Nanobody substitutions against an importin N-terminal domain

A lysine stood out on the largely helical face of the target, an importin N-terminal domain-containing protein, offering a positive charge beside a patch of leucines and isoleucines. A 114-residue nanobody was varied against this face, each round building on the best design so far, called the template. Every structure and outcome described here was computed, and none came from a measurement.

Target sequence: MPVGGYFENMSWFPDEDGIRQTLDLLHNSQSTDTNVQRVVHEKLNELNNVPDFNKYLAFILTNAGSESDSTRSLSGLILKNNLKSHFKRCPPELISYIKDGCLRCISDSSPMIRSIVGILITTIVTSDGIQNWPELLCNF

Starting nanobody: QVQLVETGGGLVQPGGSLRLSCTASGFTVSKYDMTWYRQAPGKQRELVAVIFAGSDKTNYTDSVRGRFTISRDNTKNMVYLQMNSLKPEDTAVYYCNVNAGSSWGQGTQVTVSS

This is the structural model for those sequences.
């Protein structure tokens, strides 16, 4: 049904519980308690291959403006690692979601966020090829 | 086993300099993004600086930009944080981190006080 032309309505939406759980994980990863850090590390290893987890990471990096640069940056760095390690296992809709978020944040007010977004862009281009991302060319 | 050991902290007067070192074992520092974080008393841990794997591109939080420099020595498997023009606000425990929170050191205390 191409009638709508409103493909943006077919995009993944973050669930509030999923956002909260991801933020809790990111906040706890920064805990001074070594036992908390170890538990979080184990949980991250389980989740890093889960496509929806990576969408939550992208959401926090690109949409959670009320979160600290530290939390947003950590989210982006984990996402970059997951893309670099597991690009072939990433569904096309995950890659599309991440691409859209990166393009929105090229001009983020934070230099740290802009740098992380730039590294994500490079990671995607290196893995997928710039020909598979024509929207990037329109923005440069 | 991955280990990170921070050294080089101490007491310094405002305007002074310190160089923090992070000795890494169990992995090759050039293969991973390496970061410095700091945690002041009663505050959340704050990202300070990053050096990205492969390219050695760096970035900093705004409060330290122009004063702090992150670097890496691949032959010694070490990461450094050169801190110049130190301010009382820089007082914190500084932590080295690898692979986006996968491993942390024990931290080194930096105190900037007159």
């Amino acid at each position: 049904m191409p009638v709508g032309g409103y493909f943006e309505n077919m995009s993944w939406f973050p669930d509030e519980d999923g956002i909260r759980q991801t933020l809790d994980l990111l906040h706890n990863s920064q805990s001074t308690d070594t036992n908390v850090q170890r538990v979080v590390h184990e949980k991250l290893n389980e989740l890093n291959n889960v496509p929806d987890f990576n969408k939550y990471l992208a959401f926090i990096l690109t949409n959670a403006g009320s979160e600290s640069d530290s939390t947003r940056s950590l989210s982006g760095l984990i996402l970059k690692n997951n893309l670099k390690s597991h690009f072939k296992r990433c569904p096309p809709e995950l890659i599309s979601y991440i691409k859209d978020g990166c393009l929105r944040c090229i001009s983020d007010s934070s230099p740290m966020i802009r740098s992380i977004v730039g590294i994500l862009i490079t990671t995607i281009v290196t893995s997928d090829g710039i020909q598979n991302w024509p929207e990037l060319l329109c923005n440069f | 086993q991955v280990q990170l050991v921070e050294t080089g902290g101490g007491l310094v007067q405002p305007g002074g300099s310190l160089r923090l070192s992070c000795t890494a074992s169990g992995f090759t520092v050039s293969k991973y993004d390496m970061t410095w974080y700091r945690q002041a008393p009663g505050k959340q841990r704050e990202l300070v600086a990053v050096i990205f794997a492969g390219s050695d591109k760096t970035n900093y939080t705004d409060s330290v930009r122009g004063r702090f420099t992150i670097s890496r020595d691949n032959t010694k498997n070490m990461v450094y944080l050169q801190m110049n023009s130190l301010k009382p606000e820089d007082t914190a425990v500084y932590y080295c981190n690898v692979n986006a929170g996968s491993s942390w050191g024990q931290g080194t205390q930096v105190t900037v006080s007159s």

Numbering runs sequentially along each chain, without an antibody scheme. At the start, binder D33 in CDR1 formed a salt bridge with that lysine, target K80. In CDR2, F52 rested on target S115, I116 and I119, and N59 lay against target M112 and S115. In CDR3, N99 hydrogen-bonded to target N81, while A100 met target L77 and I78. The nanobody's framework also contributed through R45, L47, R65 and W104.

In round 1, D33Q left the nanobody a weaker predicted binder. Glutamine lacks the negative charge that had paired with target K80, and the variant could not be placed reliably on the target. Loss of the salt bridge was the likely cause, and the starting design remained the template.

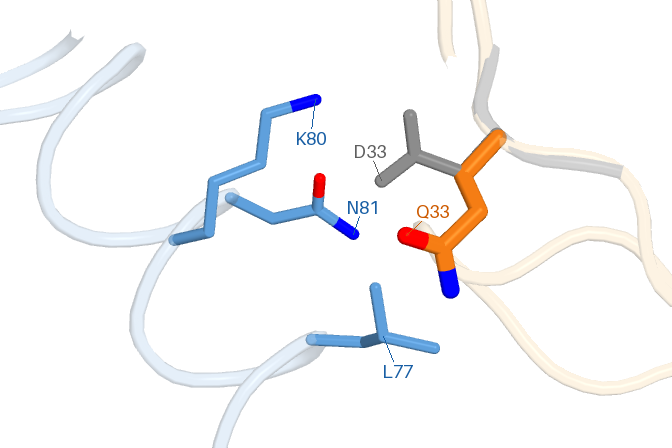
D33Q laid onto the earlier pose, with the old side chain gray, the new one orange, and target L77, K80 and N81 blue. Throughout, dashed lines are the polar contacts of just the one model drawn; the text goes by what most predictions agree on, which may be fewer bonds.

Round 2 tried N59Q, and modelled binding rose. Glutamine kept the packing against target M112 and S115 and the hydrogen bond to S115, but lay against target P111 instead of bonding to its backbone. The extra methylene probably suited this partly nonpolar patch. Q59 entered the template.

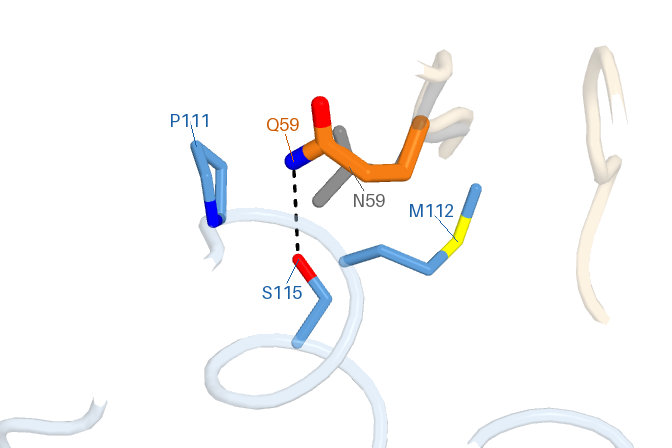
N59Q beside target P111, M112 and S115.

After G54N in round 3, predicted affinity was about level with the template's. The CDR2 glycine had made no lasting contact, and the asparagine only grazed target K84, apparently too lightly to matter. The substitution was not kept.

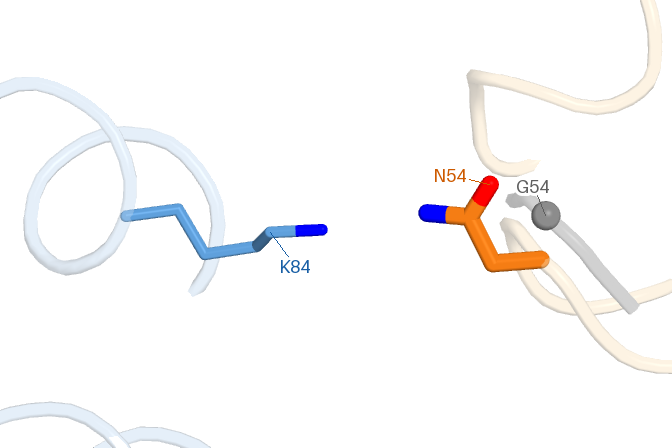
G54N beside target K84.

In terms of computed binding, Q59I/G101Q in round 4 was neither a gain nor a loss. Binder I59 packed against target S115 and I116, giving up the S115 hydrogen bond and the contacts with P111 and M112. Binder Q101, replacing an unengaged glycine, reached target L44 and made a backbone hydrogen bond to H41. Elsewhere, binder V50, K57 and D62 gained packing, while R45 let go of target Q30. These changes may have cancelled out, and the template stood.

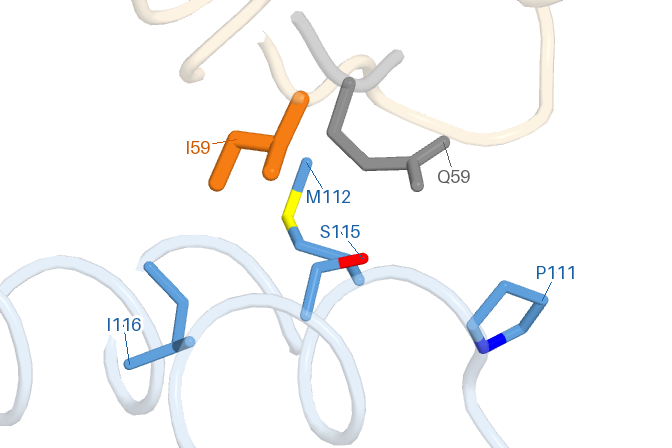
Q59I with target P111, M112, S115 and I116.

In round 5, G101T/S102T made the nanobody a far stronger predicted binder. Neither CDR3 position had held a steady contact before. Now T102 settled against target S29, Q37 and V40, and T101 brushed S29. Binder N99 added a backbone hydrogen bond to target N81, although D33 lost its packing on target L77. The added methyl group at 102 plausibly helped, but neither substitution was tested alone. Both were carried forward.

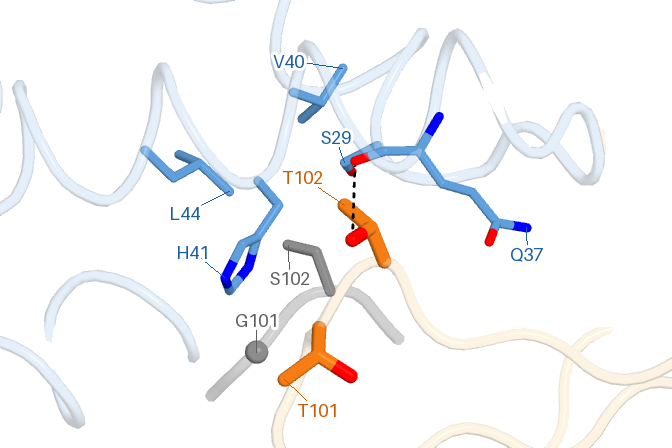
G101T/S102T with target S29, Q37, V40, H41 and L44.

Round 6 tried D33G/F52Y, and modelled binding dropped sharply. The nanobody adopted a different pose, without the bridge to target K80 or the ring's seat on S115, I116 and I119. Instead, the backbone of binder G33 bonded to target N63, while Y52 lay against target G65 and C105 and bonded to D108. Altering both anchors probably undid the original fit. The pair was discarded.

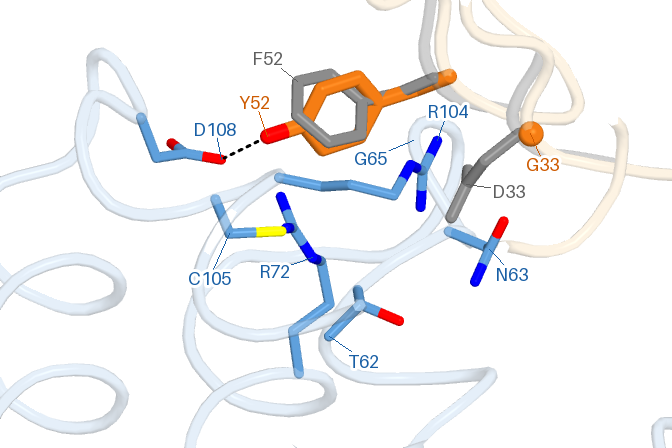
D33G/F52Y with the old binder laid onto the new pose, near target N63, G65, C105 and D108.

After A100M/T102L in round 7, the nanobody showed a large loss in predicted affinity. Binder A100 had lightly touched target L74, L77, I78 and N81, whereas methionine only skimmed N81. Binder L102 kept target S29 but exchanged Q37 and V40 for L44, L74 and I78. The pose shifted, and binder N99 gained packing on target L77 but lost its backbone bond to N81. The added bulk may have displaced the loop, and the template was unchanged.

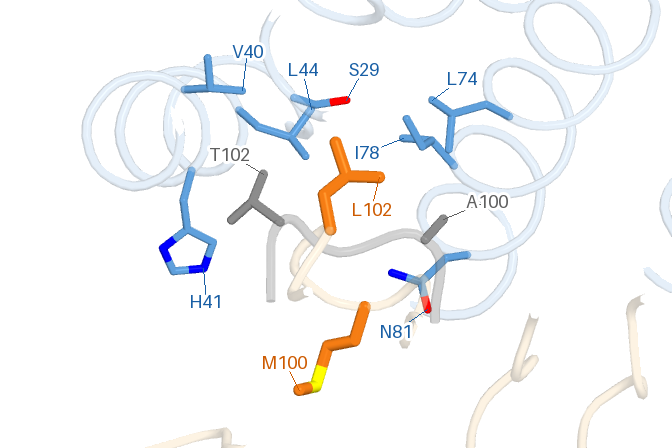
A100M/T102L near target S29, L44, L74, I78 and N81.

For predicted binding, F52S/T102I in round 8 was a long step backward. Serine removed the ring that had covered target S115, I116 and I119, and isoleucine replaced the threonine against target S29, Q37 and V40. No dependable pose emerged, so the cost could not be divided between them. Neither was kept.

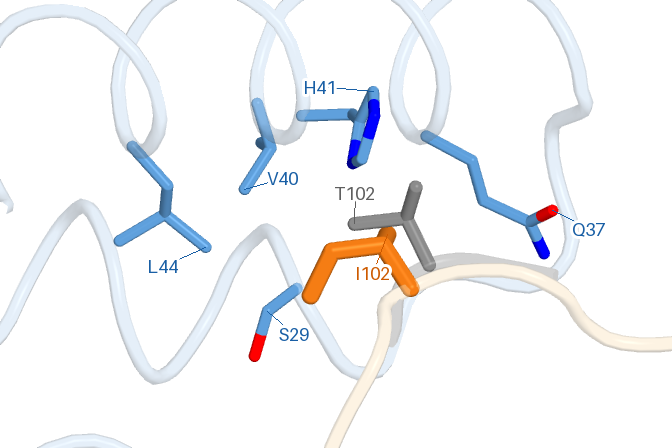
T102I with target S29, Q37, V40, H41 and L44.

In round 9, G54N/T58S left the nanobody a stronger predicted binder. N54 again just brushed target K84, where glycine had made no stable contact, and binder position 58 had no steady partner before or after. The contacts did not explain the gain. Since G54N alone had been neutral on an earlier template, the benefit may have come from T58S, the pairing or the changed background. Both joined the template.

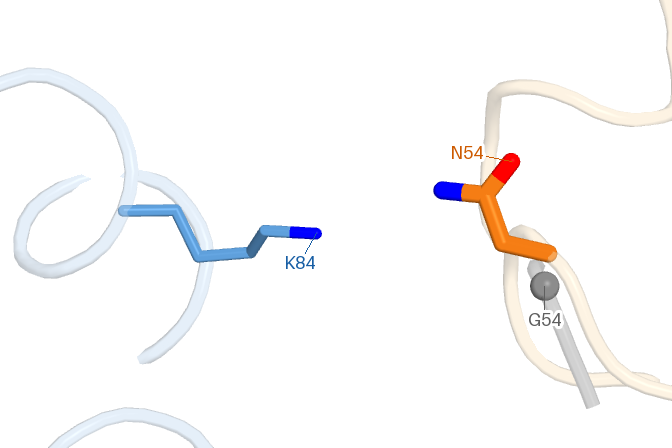
G54N near target K84.

Round 10 tried F52V/N99S, and computed binding fell steeply. The variant had no trustworthy pose. Valine offered less surface than phenylalanine for target I116 and I119, and serine may have been too short to keep the side-chain hydrogen bond to target N81. Either could have been responsible, and the template stood.

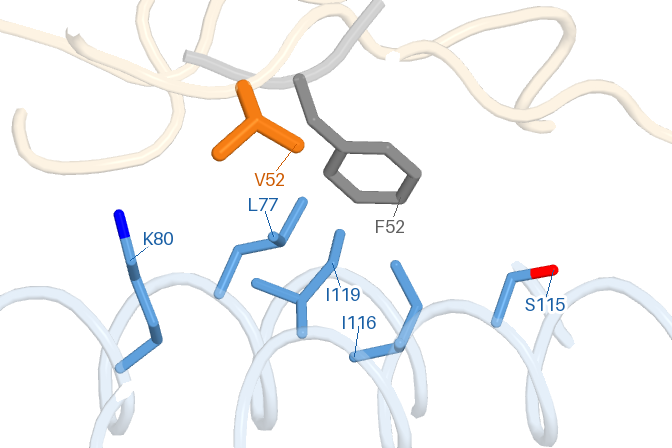
F52V with target L77, K80, S115, I116 and I119.

After F52Y/A53P in round 11, expected affinity was far below the template's. Binder F52 had occupied the patch around target I116, and A53 had lightly touched target K80, but the variant could not be placed with confidence. A hydroxyl may have been unwelcome on that nonpolar patch, or proline may have distorted CDR2. Both were dropped.

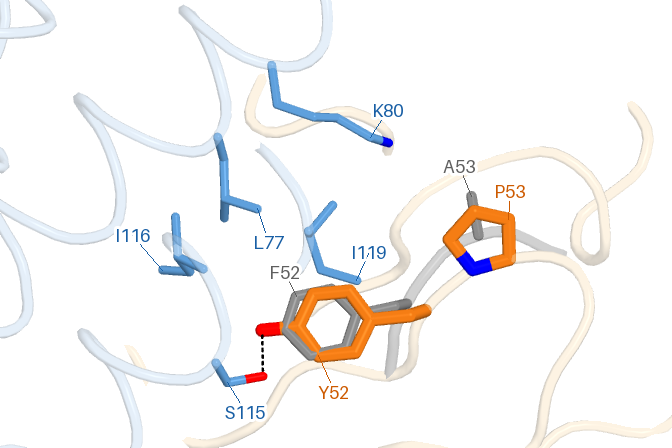
F52Y/A53P with target L77, K80, S115, I116 and I119.

In terms of modelled binding, F52L/A100Q in round 12 was a major setback. Leucine kept position 52 hydrophobic but lacked the flat ring that had met target I116 and I119. Glutamine put a longer, polar group where alanine had sat close to target L74, L77 and I78. With no reliable pose, both explanations remained guesses, and the template was retained.

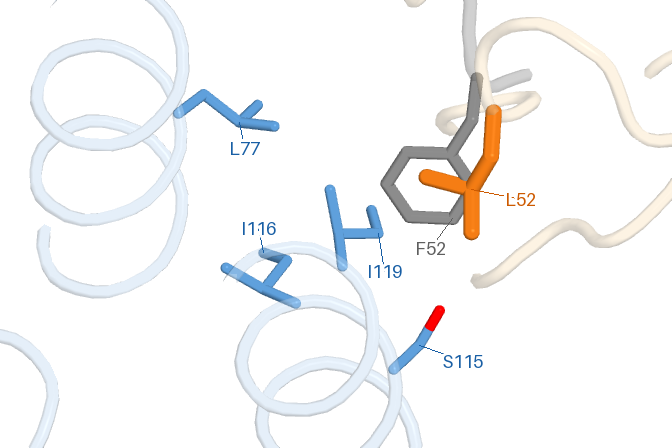
F52L beside target L77, S115, I116 and I119.

In round 13, S55G left the nanobody a weaker predicted binder. Neither residue engaged the target steadily. Binder D33 gained packing on target K80, N54 hydrogen-bonded to the same lysine, and F52 reached target L77, so the contacts did not account for the loss. Glycine may have made CDR2 too flexible. S55 stayed.

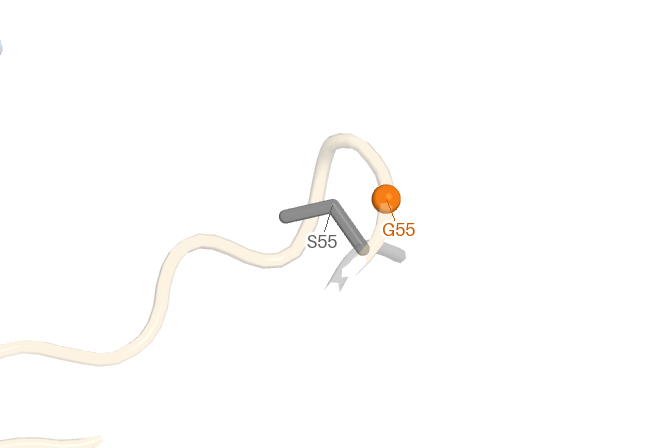
S55G, with no target residue near enough to be drawn.

Round 14 tried T35S/T101P, and modelled binding rose. Binder position 35 grazed target L77 with either side chain. T101 had no steady contact in this template, whereas proline rested on target H41. Binder D33, V50 and N99 gained packing on target K80, L77 and I78, respectively, while T102 lost target S29 and V40, and W104 lost target Q37. Proline may have stiffened CDR3 and serine may have allowed closer seating, but their effects were not separated. Both were carried forward.

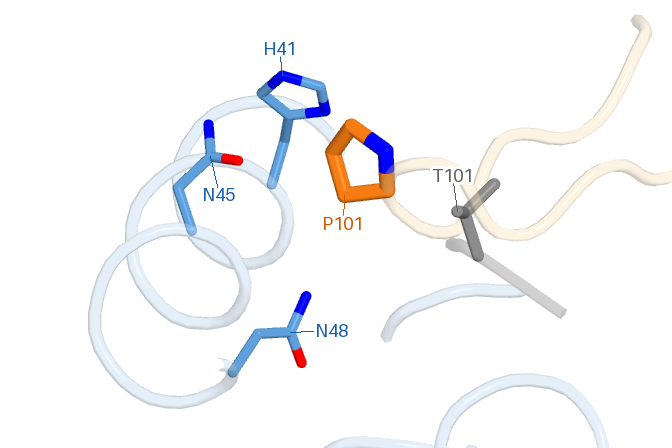
T101P with the old binder laid onto the new pose, near target H41, N45 and N48.

After D33K/Q59V in round 15, the nanobody showed a large loss in computed affinity. No convincing pose was found. Lysine would be expected to repel target K80, the aspartate's partner. Valine lacked both glutamine's reach across target P111 and M112 and the amide to bond with S115. The template stood.

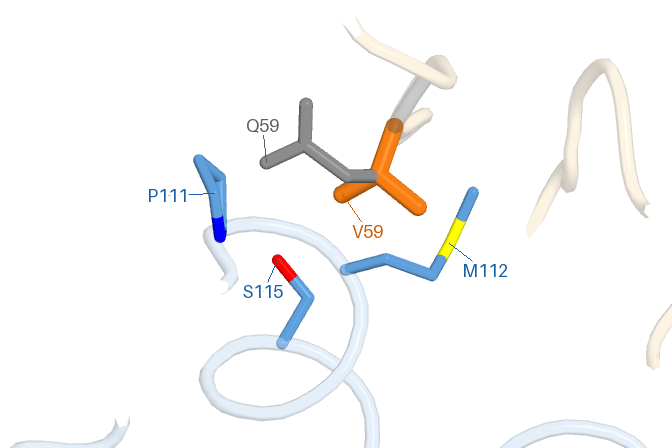
Q59V laid onto the earlier pose, beside target P111, M112 and S115.

For predicted binding, Y32R/N99F in round 16 was a large step backward. Binder Y32 had skimmed target N81, and arginine found no steady partner. Binder F99 lay on target L74 and L77, giving up asparagine's packing on I78 and backbone bond to N81. Binder R45, F52 and Q59 gained contacts, but D33, V50 and W104 lost their packing on target K80, L77 and L74, respectively. The new ring may have crowded the centre of the interface, though arginine could also have contributed. Neither was kept.

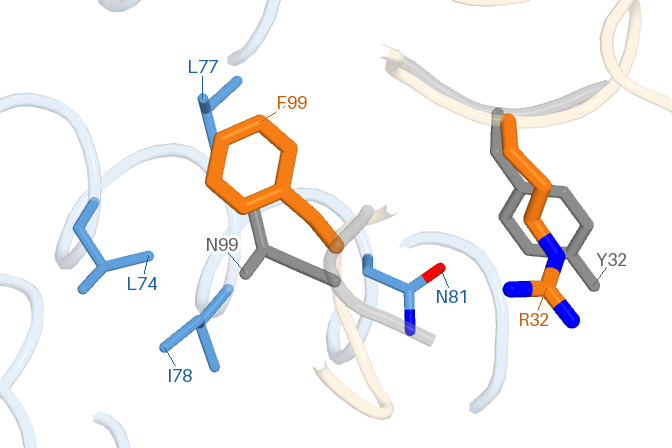
Y32R/N99F with target L74, L77, I78 and N81.

The best design overall came from round 14. It carried T35S/G54N/T58S/N59Q/G101P/S102T, had a confidently modelled interface, and was predicted to bind far better than the starting nanobody.

Final nanobody: QVQLVETGGGLVQPGGSLRLSCTASGFTVSKYDMSWYRQAPGKQRELVAVIFANSDKSQYTDSVRGRFTISRDNTKNMVYLQMNSLKPEDTAVYYCNVNAPTSWGQGTQVTVSS

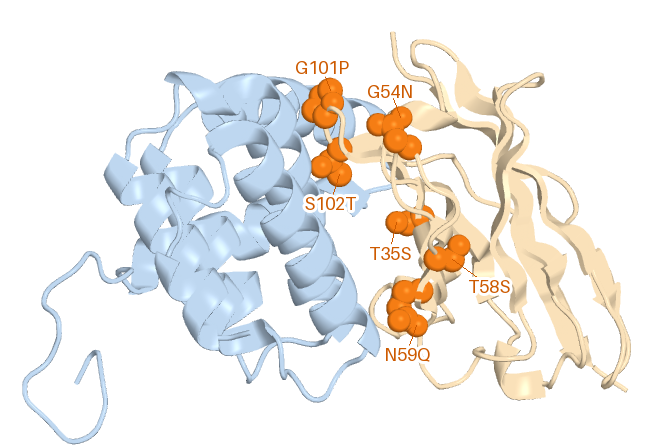
The final complex, with the target pale blue, the binder pale orange, and side chains that differ from the start as orange spheres.

The predictions favored an aspartate at binder position 33, facing target K80, where even neutral glutamine was a loss. They favored phenylalanine at 52 over target S115, I116 and I119, although every replacement there came with another substitution. At 59, glutamine outdid asparagine, combining packing on target P111 and M112 with a hydrogen bond to S115. In CDR3, the preferred combination was asparagine at 99 against target N81, a small alanine at 100, proline at 101 on target H41, and threonine at 102. Binder K31, R45, L47, V50, R65 and W104 completed the interface but were never varied.

The predictions argued against removing or reversing the charge at binder position 33 and against glycine at 55. On the less direct evidence of paired substitutions, they also argued against replacing binder F52 or N99, or adding bulk at 100 and 102.